The target was a LytTR family transcriptional regulator from Phaeodactylibacter luteus.

Target sequence: MSKTKTGFSTDLQTCAMKTILLKGASRLNSLRPVPGKAPAKVAFPVMEGLLFRKPADILYLQAEGNYTSIWFKDGSRTLLSQNLRHTERLLHGRAEFVRVHRSHTVNLTCLERYVRGRNAYVVLDNGQEIPVAQARRSEFWQTLRDYFSVE

Starting binder sequence: MTLEEARARLRELEELKKRLIRMLKEIAARPFSSGGRAAELYRRIENVLGKAHQAASRLEFRIEREYGDQ

Folding the sequences together gives this model.
């Protein structure tokens, strides 16, 4: 995946995808997106521009006032120029991203463990522990059962 | 540590994060953001911000666990 780190500046000119989307509005019949297909990368606003990353690379999101930190599986972190709520909208339609705390949204595909109880928390694949807010525990449990088909 | 000490430490971390974010915004506003020295400084500040952010988050969770709705 990360074969073209320096190539991302040239990938900022992926005009083919923008052109398809823009011209799709005017010529929908000939450039219609295939149902179920979405761009592999999402554009996240950062202070210096846009960061293009695959949602599969995301470990979790963390609110920081009016900003959001994206924590990636490779251990890196990037500060986004928008809040958690807006950032979650960029990930709309992806069931693996679930808010567990007012300040944290986790990627379910990165869960190692969920520990239930009075102080419920998840453990991510990198060993990090994130509490599940008390008010969200029932909904989160149901979400886990649905996502992982737990009976 | 006491709740007051934890909250004071959290305020210090929050002020540090605000200062670091301001520095990142200033660097990002420069016309040559891809310059070697500026890009290196941005990366270093963002690394420090990440550590401060994690420390603040761990402290918030600790306060919540020990003094929150329990």

All structures and binding effects were computed predictions rather than measurements.

## Trial 1: Positions 50 and 57

Predicted binding worsened with the binder replacements Gly50Ala and Ser57Phe. In helix 2, Gly50 had grazed target Trp71 and Arg77, while Ser57 had hydrogen-bonded to target Gln62. The variant could not be placed reliably. Phenylalanine cannot make the serine's bond, and either larger side chain may have caused crowding.

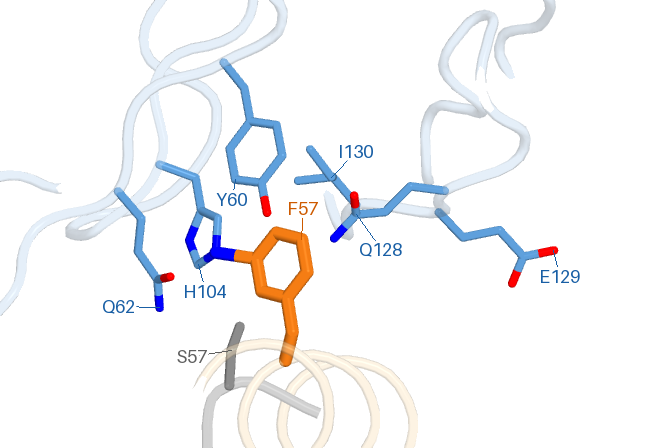
Ser57Phe near target Tyr60, Gln62 and His104, with the old side chain gray, the new one orange and target residues blue. These views use one predicted model apiece and draw its polar contacts as dashes; a bond that most other predictions lack is treated as absent in the text.

## Trial 2: Positions 50 and 54

For Gly50Gln and Gln54Met, the prediction was much weaker binding than the parent sequence gave. Gln54 had hydrogen-bonded to target Tyr60 and rested against Trp71. No dependable complex emerged; methionine gave up the polar amide, and glutamine may have lacked room at position 50.

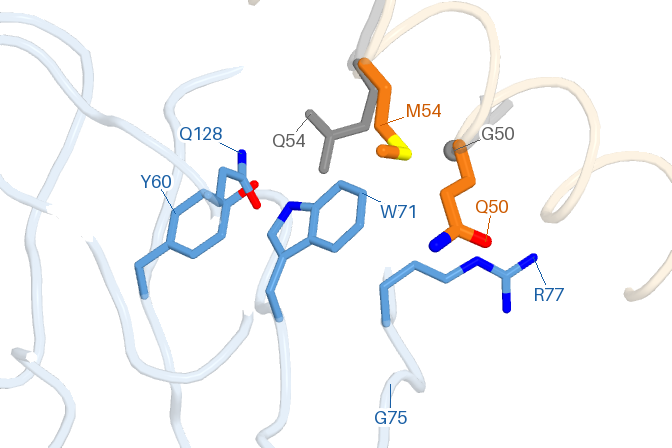
Gln54Met and Gly50Gln near target Tyr60, Trp71 and Arg77.

## Trial 3: Positions 17 and 42

In the Lys17Phe and Tyr42Leu variant, the binder's modelled hold was weaker. Lys17, in helix 1, had lain against target Glu64, and Tyr42, in helix 2, had hydrogen-bonded to target Glu48. The new arrangement was uncertain, but nonpolar side chains plausibly suited these acidic neighbours less well.

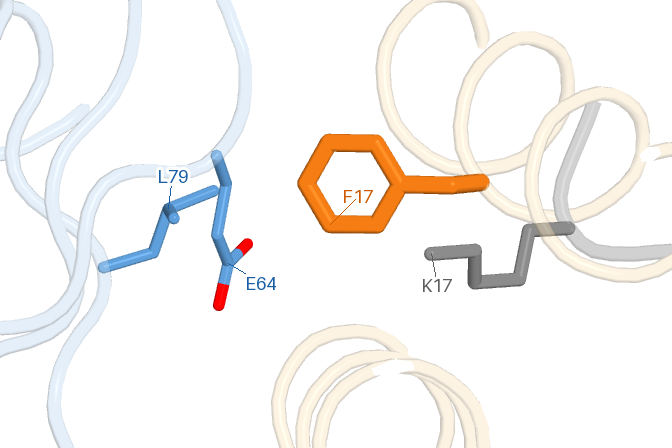
Lys17Phe near target Glu64 and Leu79.

## Trial 4: Positions 15, 28 and 57

Glu15Arg, Ala28Arg and Ser57Gln left a much weaker predicted binder, with no clear placement. Glu15 had made no lasting contact, whereas Ala28 had met target Met47 and Ser57 had bonded to target Gln62. Longer side chains may not have fitted those two sites.

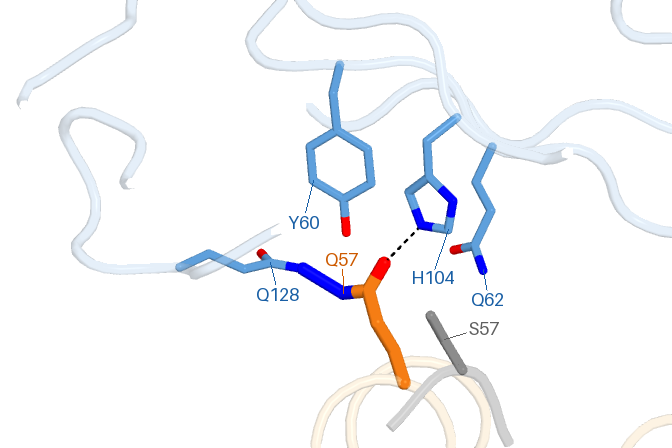
Ser57Gln near target Tyr60, Gln62 and His104.

## Trial 5: Positions 42 and 46

Computed binding worsened with Tyr42Asn and Glu46Val. Glu46 had formed a salt bridge with target Arg77 and a hydrogen bond to the Leu79 backbone. Valine's side chain can make neither, and asparagine may have fallen short of target Glu48, though the model was too uncertain to confirm this.

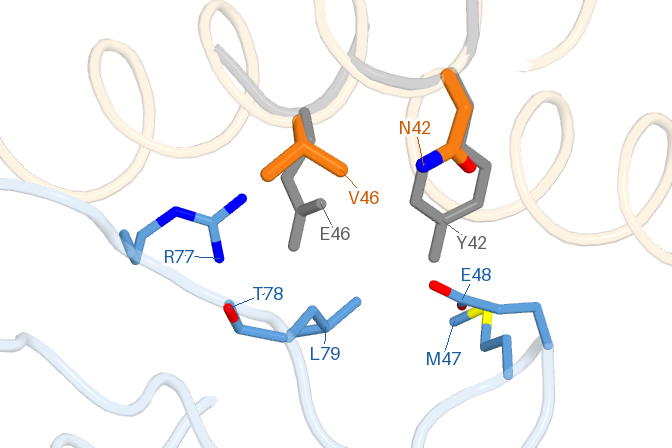
Glu46Val and Tyr42Asn, overlaid on the parent's pose, near target Glu48, Arg77 and Leu79.

## Trial 6: Positions 17, 21 and 64

For Lys17Arg, Ile21Gly and Glu64Arg, predicted binding fell far below that of the parent sequence. Lys17 had touched target Glu64, Ile21 had leaned on target Tyr67, and the binder's own Glu64 had hydrogen-bonded to target His101. New contacts could not be assigned. Glycine probably cost packing and helix stability, while the charge reversal may have disrupted the histidine bond.

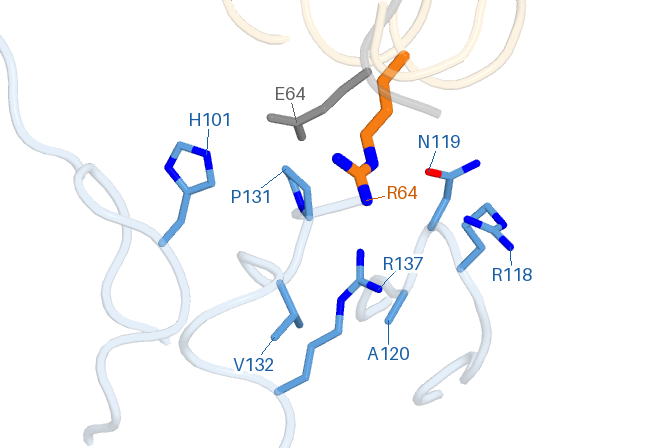
Binder Glu64Arg near target His101, Arg118 and Arg137.

## Trial 7: Positions 14, 24 and 64

In the Glu14Arg, Leu24Gln and Glu64Lys variant, the expected hold was far weaker. Glu14 had lacked a steady partner, and Leu24 had only brushed target Met47 and Leu79. Lysine could not accept a hydrogen bond from target His101, but without a trustworthy complex the cause remained open.

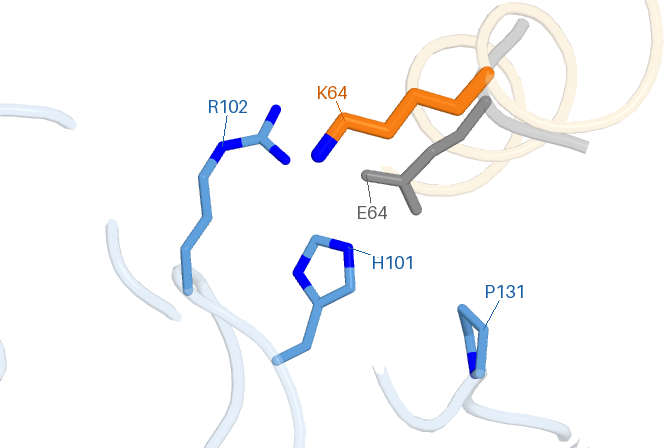
Binder Glu64Lys, overlaid on the parent's pose, near target His101, Arg102 and Pro131.

## Trial 8: Positions 53 and 57

His53Tyr and Ser57Asn left a weaker predicted binder. His53, midway along helix 2, had hydrogen-bonded to target Gln62, Glu64 and Ser69; tyrosine merely lay against the last two. Because Asn57 kept the bond to target Gln62, the lost bonds at position 53 were the likelier cause.

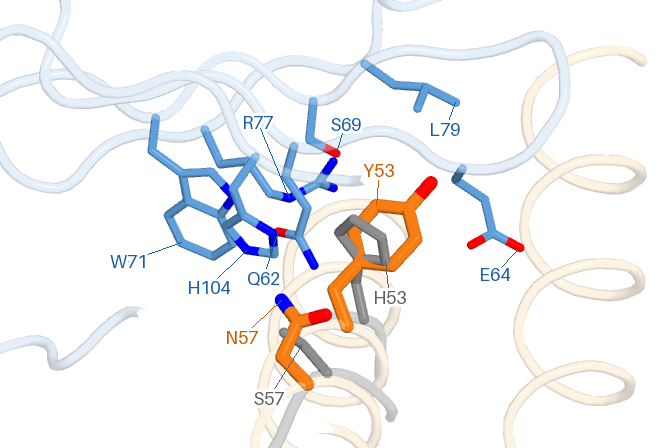
His53Tyr and Ser57Asn near target Gln62, Glu64 and Ser69.

## Trial 9: Positions 14, 49 and 61

Predicted binding worsened sharply with Glu14Ala, Leu49Met and Phe61His. In helix 2, Leu49 had packed against target Arg77 and Leu79, and Phe61 against target His101, His104, Ile130 and Pro131. The variant found no convincing orientation. Flexible methionine and polar histidine may have covered these surfaces less well.

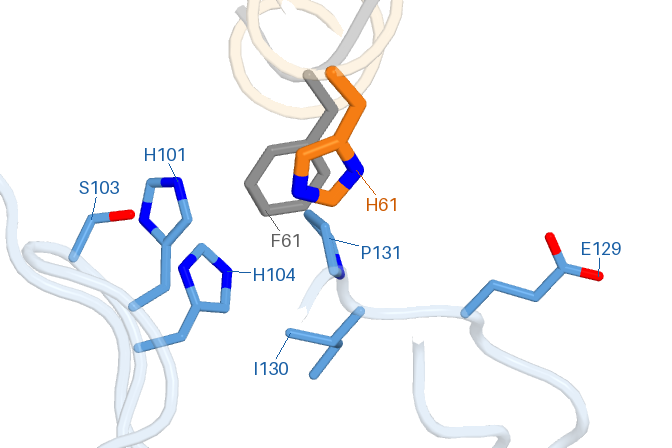
Phe61His, overlaid on the parent's pose, near target His101, His104 and Pro131.

## Trial 10: Positions 42 and 53

For Tyr42Lys and His53Arg, computed binding was greatly weakened relative to the parent sequence. Both replacements removed hydrogen-bonding rings, and the resulting geometry was unreliable. Although target Glu48 and Glu64 offered opposite charges, arginine may have been too long to reproduce histidine's bonds.

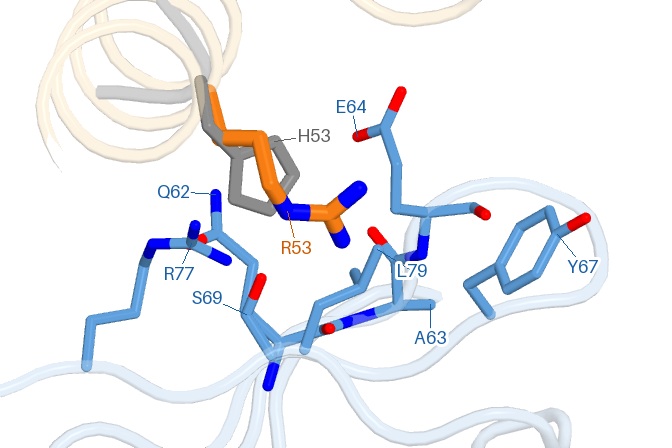
His53Arg, overlaid on the parent's pose, near target Gln62, Glu64, Ser69 and Arg77.

## Trial 11: Positions 25, 53 and 61

In the Lys25Glu, His53Glu and Phe61Leu variant, the predicted hold was much stronger. Glu25, in helix 1, kept the contact with target Met47 and added packing and a hydrogen bond with Tyr67. Glu53 retained the bond to target Ser69, lost those to Gln62 and Glu64, and gained one to Trp71 plus a salt bridge with Arg77. These gains may have offset its proximity to the negative target Glu64.

Leu61 touched target Glu129 and Pro131, while binder Arg65 newly met target Tyr121 and paired with Glu129. The hydrogen bonds from binder Tyr42 and Glu64 disappeared. No replacement could be credited alone, and all three entered the new parent sequence.

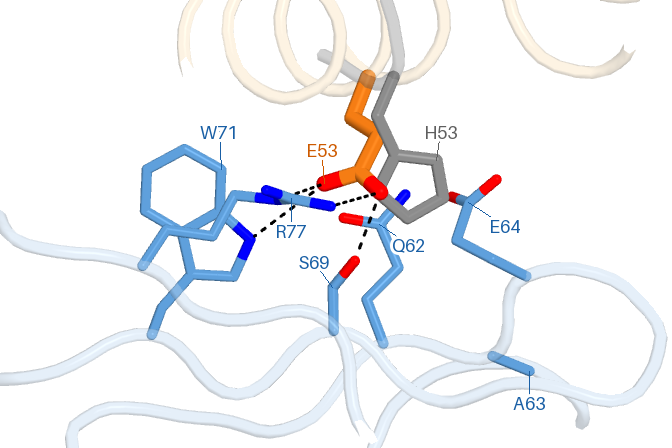
His53Glu near target Glu64, Ser69, Trp71 and Arg77.

## Trial 12: Positions 42 and 49

Tyr42Arg and Leu49Gln left predicted binding about the same. Arg42 lay against target Glu48, which tyrosine by then only skimmed. Gln49 traded packing against target Arg77 and Leu79 for hydrogen bonds to target Glu64 and Arg77, while binder Glu46 lost its salt bridge. Gains and losses apparently balanced, and the parent sequence was retained.

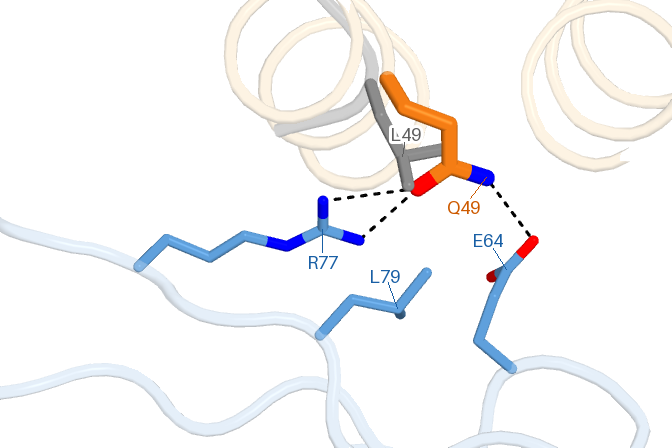
Leu49Gln near target Glu64, Arg77 and Leu79.

## Trial 13: Positions 42 and 54

Modelled binding improved with Tyr42Arg and Gln54Leu. This time Arg42 formed a salt bridge with target Glu48. Leu54, like glutamine before it, rested on target Trp71, presumably offering the ring a more compatible nonpolar surface. Binder Ile21 also reached target Leu79, although binder Glu14 approached the like-charged target Glu64. Neither replacement was tested alone, and both joined the parent sequence.

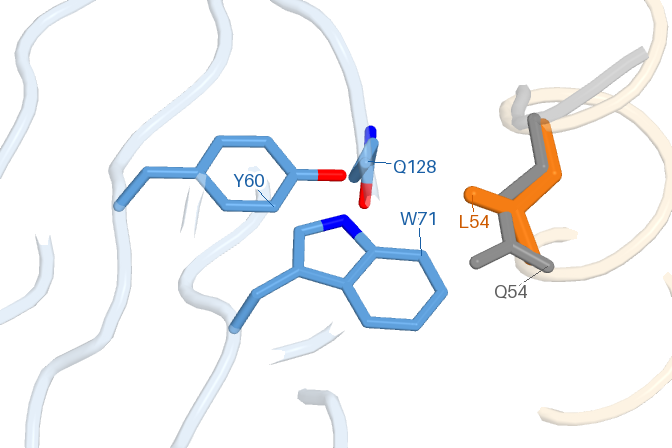
Gln54Leu near target Tyr60, Trp71 and Gln128.

## Trial 14: Positions 24, 64 and 65

For Leu24Arg, Glu64Ala and Arg65Pro, the prediction was far weaker binding than the parent sequence gave. Leu24 had packed against target Met47, binder Glu64 had made only glancing contacts, and Arg65 had engaged target Tyr121 and Glu129. No credible complex resulted. Proline removed a salt-bridging charge and may have distorted helix 2, while arginine probably suited the methionine poorly.

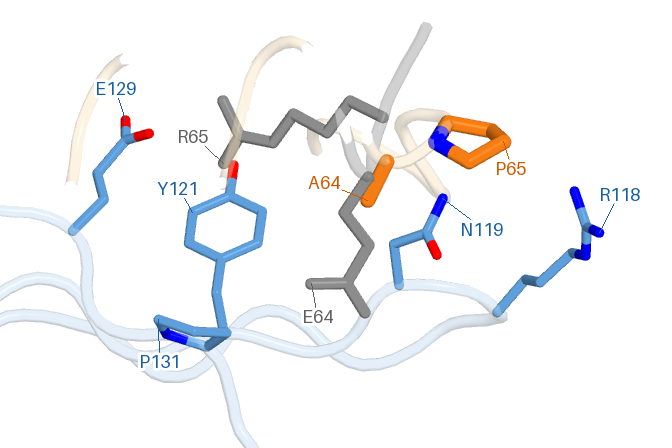
Binder Arg65Pro and Glu64Ala, overlaid on the parent's pose, near target Asn119, Tyr121 and Glu129.

## Trial 15: Positions 25, 42 and 61

In the Glu25Pro, Arg42Tyr and Leu61Phe variant, the computed hold was much weaker. Pro25 lost the hydrogen bond to target Tyr67 and the contact with Met47. Binder Ile21 and Leu24 also left target Leu79 and Met47, respectively, suggesting a disturbed helix 1. Tyr42 met target Met47 instead of pairing with Glu48. Phe61 added contact with target Tyr121, apparently without compensating.

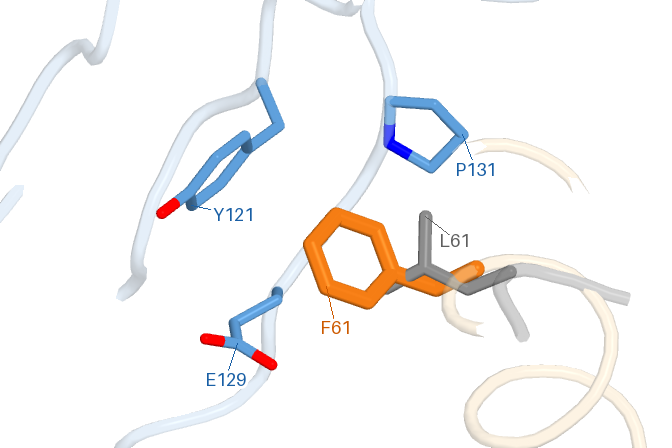
Leu61Phe near target Tyr121, Glu129 and Pro131.

## Trial 16: Positions 49 and 53

Leu49Pro and Glu53Leu left a far weaker predicted binder whose position was unresolved. Leucine could not reproduce glutamate's polar bonds to target Ser69, Trp71 and Arg77. Proline probably strained helix 2 and sacrificed packing against target Arg77 and Leu79.

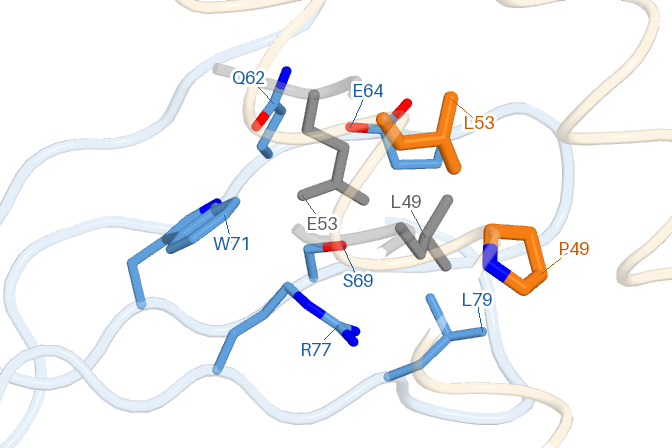
Glu53Leu and Leu49Pro near target Ser69, Trp71, Arg77 and Leu79.

## What the predictions favored

The best design came from trial 13. It carried Lys25Glu, Tyr42Arg, His53Glu, Gln54Leu and Phe61Leu, had a confidently modelled interface, and was predicted to bind far better than the start.

Final sequence: MTLEEARARLRELEELKKRLIRMLEEIAARPFSSGGRAAELRRRIENVLGKAELAASRLELRIEREYGDQ

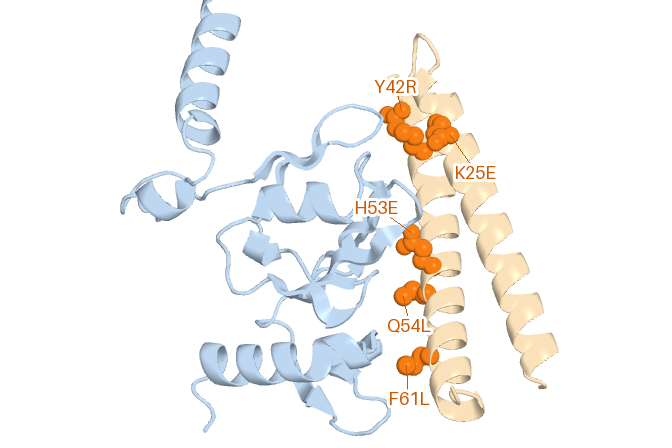
The final complex, with the target pale blue, the binder pale orange and side chains that differ from the start as orange spheres.

Along binder helix 2, the predictions favored complementary charges: Glu46 and Glu53 around target Arg77, flanked by Arg42 and Arg65 opposite target Glu48 and Glu129. Glu53 also supplied hydrogen bonds to target Ser69 and Trp71, and the small Ser57 served target Gln62. Leucines at 49, 54 and 61 provided packing, although glutamine at 49 was tolerated alongside Arg42. In helix 1, nonpolar Ile21, Leu24 and Ala28 covered the patch of target Met47, Tyr67 and Leu79, with Glu25 bonding to that tyrosine and Lys17 pairing with target Glu64.

The predictions disfavored variants with proline in either helix, larger residues at 50 or 57, or nonpolar residues in place of the central glutamates. Because replacements always came in groups, each of these preferences remained an inference.